Questions about a nanobody and a four helix bundle protein

The target is a four helix bundle protein from a Chloroflexota bacterium, and the stretch used here may be only one domain of it: MSDYRNLKVWYQTLDFVARVYEITSEFPAREQYGLTSQIRRAATSIALNIAEGATSGYNSEYARFLRIAIRSANEVSAGFEIAKRLKFCSSEDAQSQINAADHIAAMLQALIKSLGKVSENQELYDATSFPQEHLEIIDE

The binder is a nanobody, with residues in both chains numbered sequentially from the first one shown, and it starts as: EVKLVESGGGLVQPGGSLRLSCAASGSNSRLSWMGWYRQTPGKQRDLVADIHYLGIARYGDSVKGRFTISRDNTKNTVYLQMNSLKPEDTAVYYCYGSDFDLREYWGQGTQVTVSS

Nothing here was measured: the structures are computed models, and every statement about better or worse binding is a computed judgment drawn from how a structure prediction model rated the interface.

We have to decide which designs to keep, so let me begin with the third binding loop, CDR3, and ask whether the Asp101Thr variant should bind the target worse than the parent, which is the starting design. Yes, it is predicted to bind worse. The model cannot place either version reliably on the target, so there are no contacts to compare. What we can say is that the replacement trades a negatively charged side chain for a neutral one, and that lost charge may matter. The starting design stays the parent.

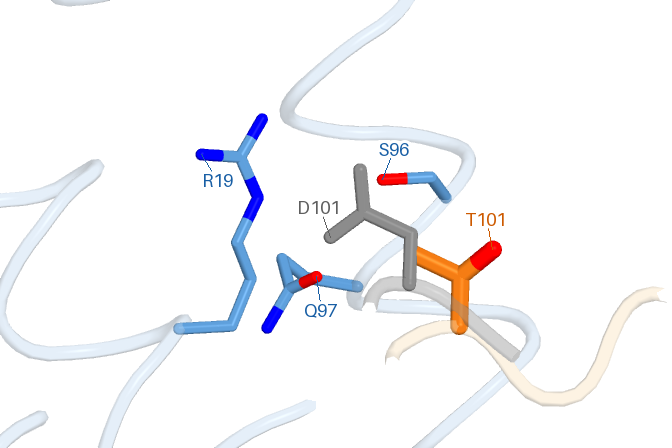
Close-up of Asp101Thr, with the old side chain in gray, the new one in orange and the target's Arg19, Ser96 and Gln97 in blue. Dashes in these pictures mark polar contacts in a single prediction; some don't hold up in repeat predictions, and the text doesn't count them.

Now move to the first loop, CDR1, and take Trp33Phe. Does this variant gain or lose affinity for the target? It gains, and the predicted gain is large. Trp33 had no trustworthy position against the target, whereas Phe33 rests against Lys8, Tyr11 and Gln12, all on one target helix. Perhaps the smaller aromatic ring fits where the bulkier one did not. This variant becomes the parent.

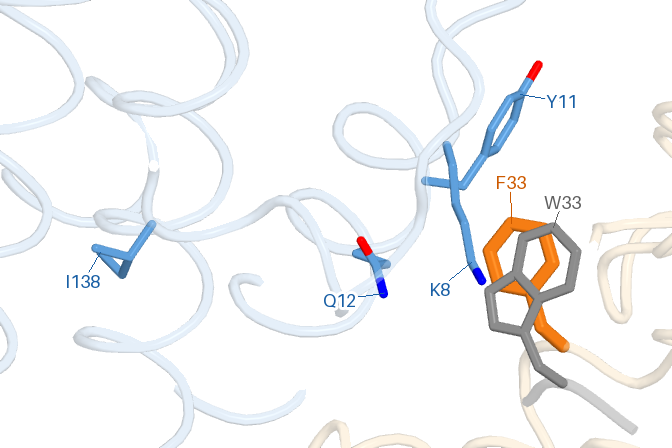
Close-up of Trp33Phe beside the target's Lys8, Tyr11, Gln12 and Ile138.

Back in CDR3, does Phe100Tyr weaken the interaction between binder and target? Yes, the model expects it to weaken. Phe100 lies against the target's Asp15 and Arg19; Tyr100 keeps Asp15 but loses Arg19. The added hydroxyl makes the ring more polar, which may suit this spot less well, though the whole pose also shifts, so the blame cannot be pinned there with certainty. The parent keeps Phe100.

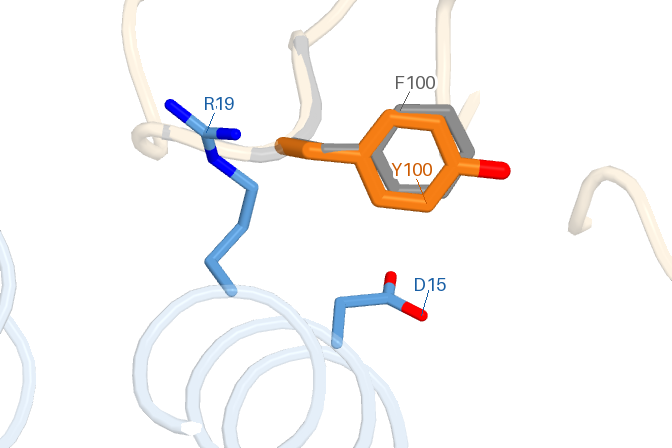
Close-up of Phe100Tyr beside the target's Asp15 and Arg19.

Consider Tyr53Arg, in the second loop, CDR2. Does it raise, lower or preserve binding? It raises it, by a large predicted margin. Tyr53 had no steady contact with the target, while Arg53 forms a salt bridge with the target's Asp15, a natural match of opposite charges and a likely part of the gain. The pose shifts too: the binder's Arg30 now pairs with the target's Glu22, although it also sits near the like-charged Arg19, and Ser32 settles against Asp15. In exchange, the binder's Tyr96 gives up a hydrogen bond to Lys8, and Leu102 leaves Ala100. The Arg53 design is the new parent.

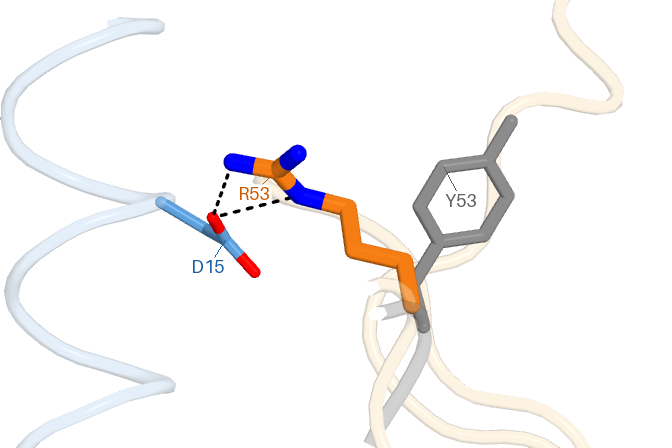
Close-up of Tyr53Arg beside the target's Asp15.

Would you call Tyr59Ser, also in CDR2, a gain or a loss for binding? Seemingly a loss, and a large one by the model's estimate. Yet neither Tyr59 nor Ser59 holds a steady contact with the target, so position 59 itself does not explain it. The changes lie elsewhere: Arg30 loses its salt bridge with Glu22 and Ser32 comes away from Asp15, while Asp101 and Leu102 pick up Ser96 and Ala100. The lost charge pair may be part of the cost. Tyr59 stays in the parent.

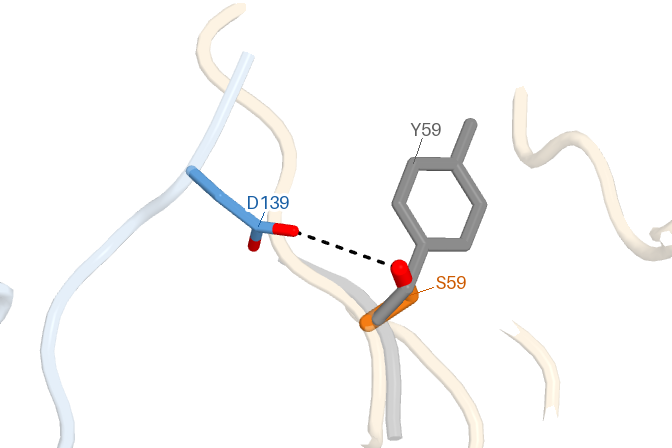
Close-up of Tyr59Ser beside the target's Asp139.

A few residues back in the same loop, should the Ile56Pro variant bind the target worse than the parent? Yes, worse, according to the prediction. Both side chains touch the target's Tyr11, so the local contact survives. Again the losses are at a distance: the salt bridge between the binder's Arg30 and Glu22 goes, as does the hydrogen bond from Ser32 to Asp15, and Leu102's new contact with Ala100 apparently does not make up for them. The parent is unchanged.

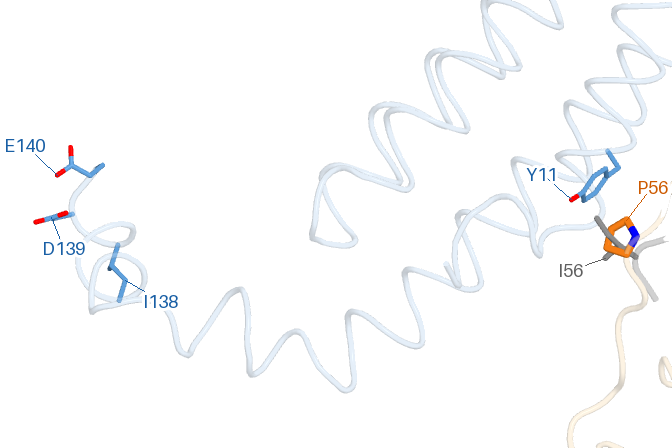
Close-up of Ile56Pro beside the target's Tyr11, Ile138, Asp139 and Glu140.

Next come three replacements at once, Phe33Tyr/Asp50Asn/Tyr59Trp, one in CDR1 and two in CDR2. Does the variant gain or lose affinity? It loses, and heavily, in the model's view. In the parent, Phe33 covers Lys8, Tyr11 and Gln12, and Asp50 makes a salt bridge with the target's Lys8; Tyr59 has no steady contact. The variant has no dependable placement, so its own contacts cannot be read. Asn50 lacks the negative charge that paired with Lys8, which may contribute, but nothing here separates the three replacements. None is kept.

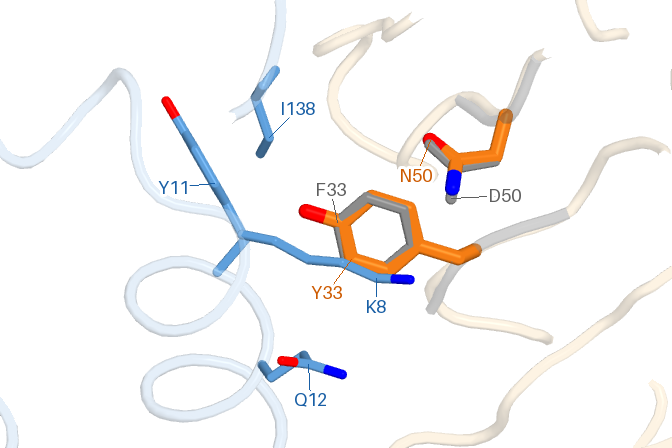
Close-up of Phe33Tyr/Asp50Asn, the variant laid onto the earlier design's pose, beside the target's Lys8, Tyr11, Gln12 and Ile138.

Does Ser98Glu, in CDR3, weaken the interaction? Yes, the predicted weakening is large, and that deserves a pause. Ser98 had no steady contact, while Glu98 gains a salt bridge with the target's Lys8 and a hydrogen bond to Gln12. But Ser32 loses its hold on Asp15 and Phe33 its contact with Gln12. The new charge pair may have come at the expense of those neighbors, though the contacts hardly account for so large a drop. Ser98 remains in the parent.

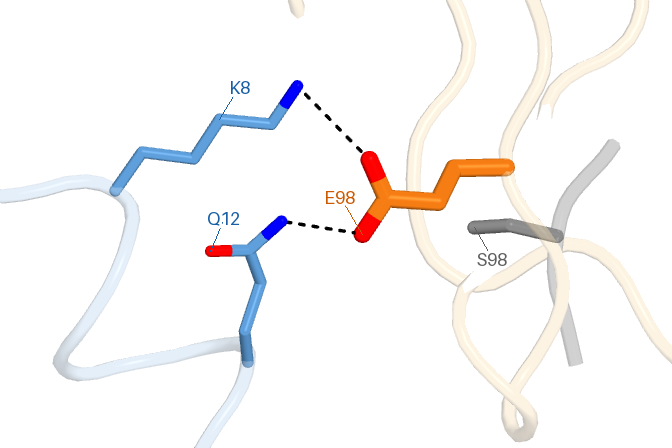
Close-up of Ser98Glu beside the target's Lys8 and Gln12.

Consider Ile56Pro/Ala57Thr/Phe100Trp, two replacements in CDR2 and one in CDR3. Does the combination raise, lower or preserve binding? The model says it raises it. Pro56 keeps the contact with Tyr11, Thr57 grazes the target's Asp139, and Trp100 reaches Ala18 and Arg19 as well as Asp15, where Phe100 had touched Asp15 alone. The larger aromatic surface is a reasonable candidate for the gain, but the three were not tested apart on this parent. All three are carried forward.

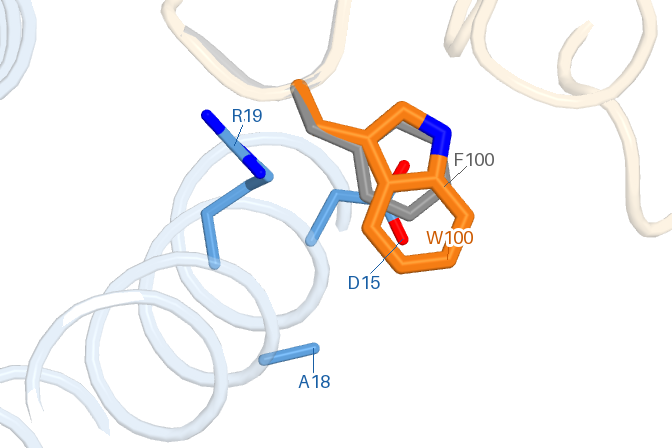
Close-up of Phe100Trp, the old binder laid onto the new pose, beside the target's Asp15, Ala18 and Arg19.

On this new parent, would you judge Tyr59Ser a gain or a loss? Seemingly neither; the prediction is a wash. Tyr59 made only a marginal contact with the target's Asp139, and Ser59 makes no steady one, so there was probably little to lose. The same replacement was costly on an earlier parent, a reminder that its effect depends on the surrounding design. Tyr59 stays for now.

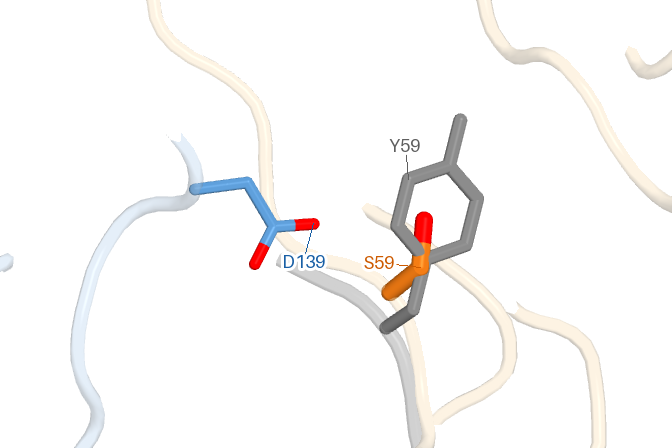
Close-up of Tyr59Ser in the newer parent, beside the target's Asp139.

Should the Arg103Lys variant, at the far end of CDR3, bind worse than the parent? No, about the same, by the model's reckoning. Arg103 only brushes the target's Glu92 and Ser96, and Lys103 has no steady contact. Both carry a positive charge, and the contact given up was slight, which may be why little changes. The parent keeps Arg103.

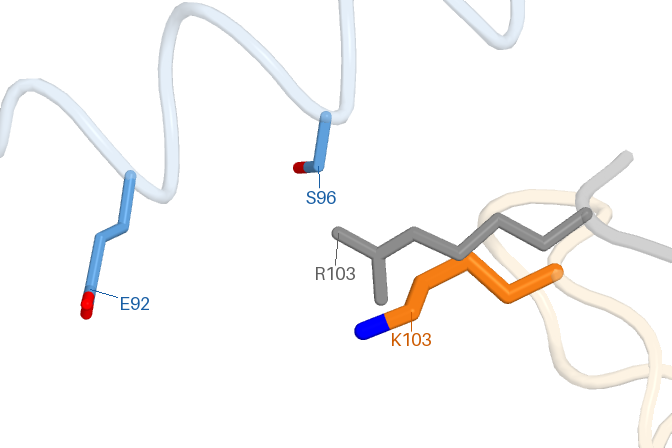
Close-up of Arg103Lys beside the target's Glu92 and Ser96.

In CDR2, does the His52Ile variant gain or lose affinity? It loses, with a large predicted drop. His52 lies against the target's Tyr11 and hydrogen-bonds to Asp15. An isoleucine side chain is greasy and cannot form that hydrogen bond, a likely part of the trouble; the model finds no reliable placement for the variant. His52 is retained.

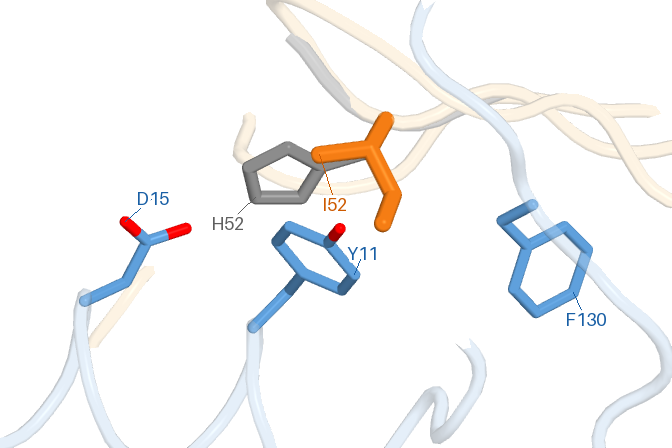
Close-up of His52Ile, the variant laid onto the earlier design's pose, beside the target's Tyr11, Asp15 and Phe130.

Does Leu54Glu, still in CDR2, weaken the interaction? Yes, it is expected to. Neither residue touches the target steadily, but the binder's Arg53 loses its salt bridge with Asp15 and Trp100 loses Ala18. A negative charge next to Arg53 in the chain may draw that arginine away from the target. Leu54 stays.

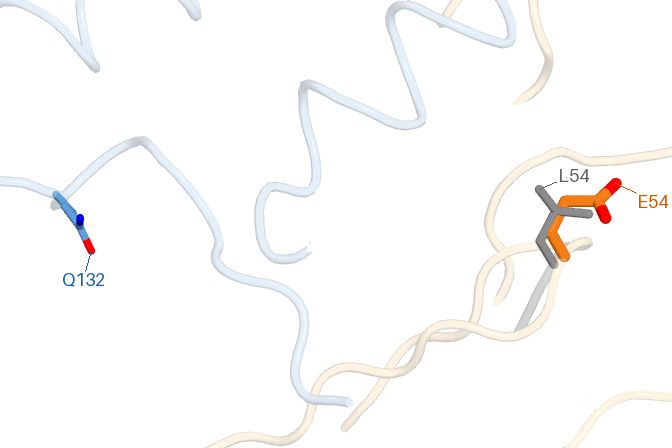
Close-up of Leu54Glu beside the target's Gln132.

Consider Leu31Met/Tyr59Ser/Ser98Glu, spread over all three loops. Does it raise, lower or preserve binding? It raises it, the model predicts. Met31, like Leu31, has no steady contact. Ser59 makes a hydrogen bond to Asp139 through its backbone, and Glu98 forms a salt bridge with Lys8 and a hydrogen bond to Gln12. Opposite charges at Glu98 and Lys8 may help, yet Ser98Glu alone was poor on an earlier parent. Tyr59Ser alone was neutral on this one, so the gain seems to need Leu31Met, Ser98Glu or the combination. The triple variant becomes the parent.

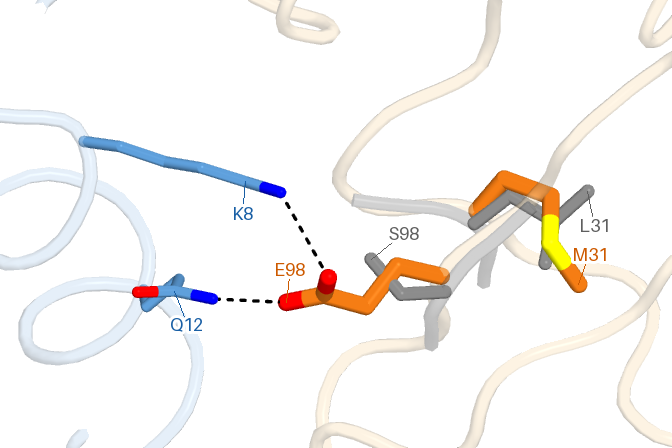
Close-up of Leu31Met/Ser98Glu beside the target's Lys8 and Gln12.

Is Ser59Gly a gain or a loss, then? Seemingly neither, in the model's judgment. The hydrogen bond to the target's Asp139 persists, and since it comes from the binder's backbone, the serine side chain may simply be dispensable. Ser59 is left in place.

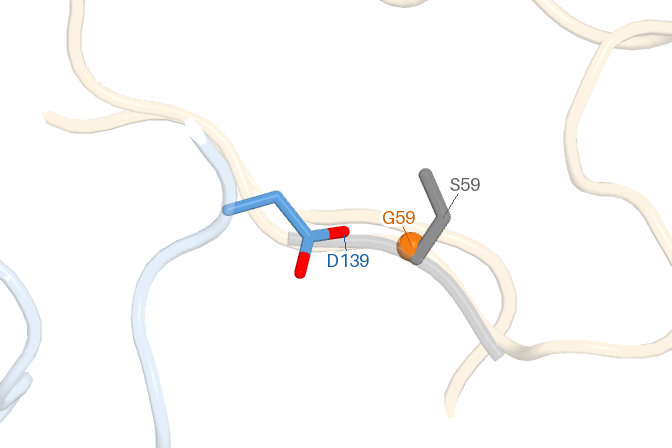
Close-up of Ser59Gly beside the target's Asp139.

Finally, should the His52Asn variant bind worse than the parent? Yes, worse, the model predicts. Curiously, Asn52 keeps both the contact with Tyr11 and the hydrogen bond to Asp15, and Pro56 even gains Ile138, so the contacts do not explain the result. Asparagine is smaller and not aromatic, which may make it a poorer partner for Tyr11. His52 stays.

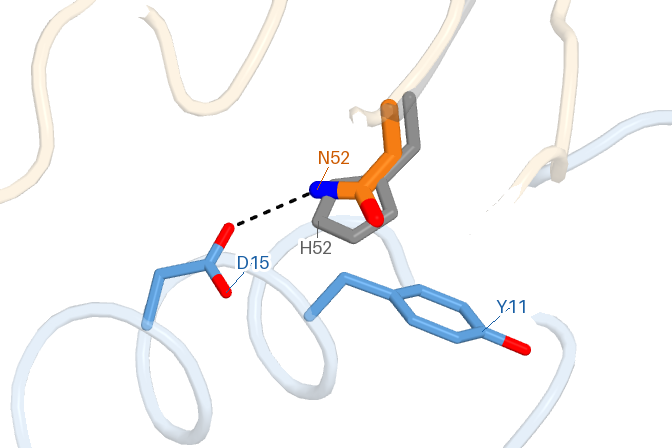
Close-up of His52Asn beside the target's Tyr11 and Asp15.

The best design overall is therefore the Leu31Met/Tyr59Ser/Ser98Glu variant, predicted to bind far better than the starting design: EVKLVESGGGLVQPGGSLRLSCAASGSNSRMSFMGWYRQTPGKQRDLVADIHRLGPTRSGDSVKGRFTISRDNTKNTVYLQMNSLKPEDTAVYYCYGEDWDLREYWGQGTQVTVSS

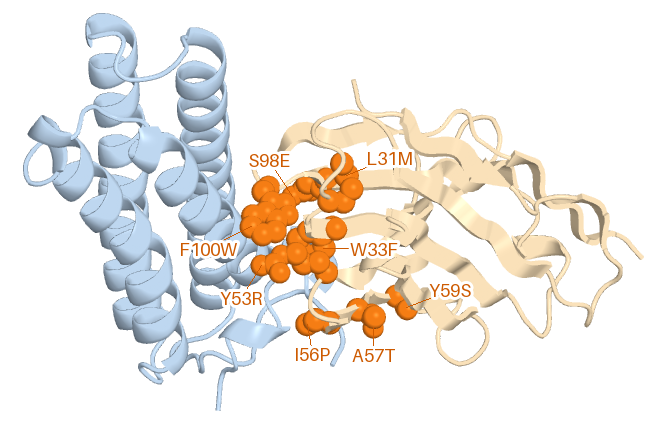
The whole final complex, with the target in pale blue, the binder in pale orange and the side chains that differ from the start as orange spheres.

What does this target want from a binder? The predictions favor an aromatic and charged surface against the target helix running from Lys8 to Glu22. Position 33 favors phenylalanine over tryptophan, and position 52 favors histidine over isoleucine or asparagine. Position 100 wants a nonpolar aromatic: phenylalanine beats tyrosine, and tryptophan looks promising, though it was tried only in company.

Charge should be matched. Arginine at 53 suits Asp15, and a negative neighbor at 54 is best avoided. Asp50 pairs with Lys8 and is worth keeping, though its loss was tested only alongside other replacements. Glu98 can also pair with Lys8, but its value depends on the rest of the design. In the final model Asp101 pairs with Arg19, which makes a negative charge there sensible.

Toward the target's acidic tail, the binder's Arg58 pairs with Glu136 and Lys64 with Asp139, so positive side chains look apt, although neither was varied. Position 59 seems tolerant in the later designs, where the backbone can do the work, and 103 accepts either arginine or lysine. Proline at 56 was unfavorable alone but acceptable in combination, so it is best judged together with its neighbors.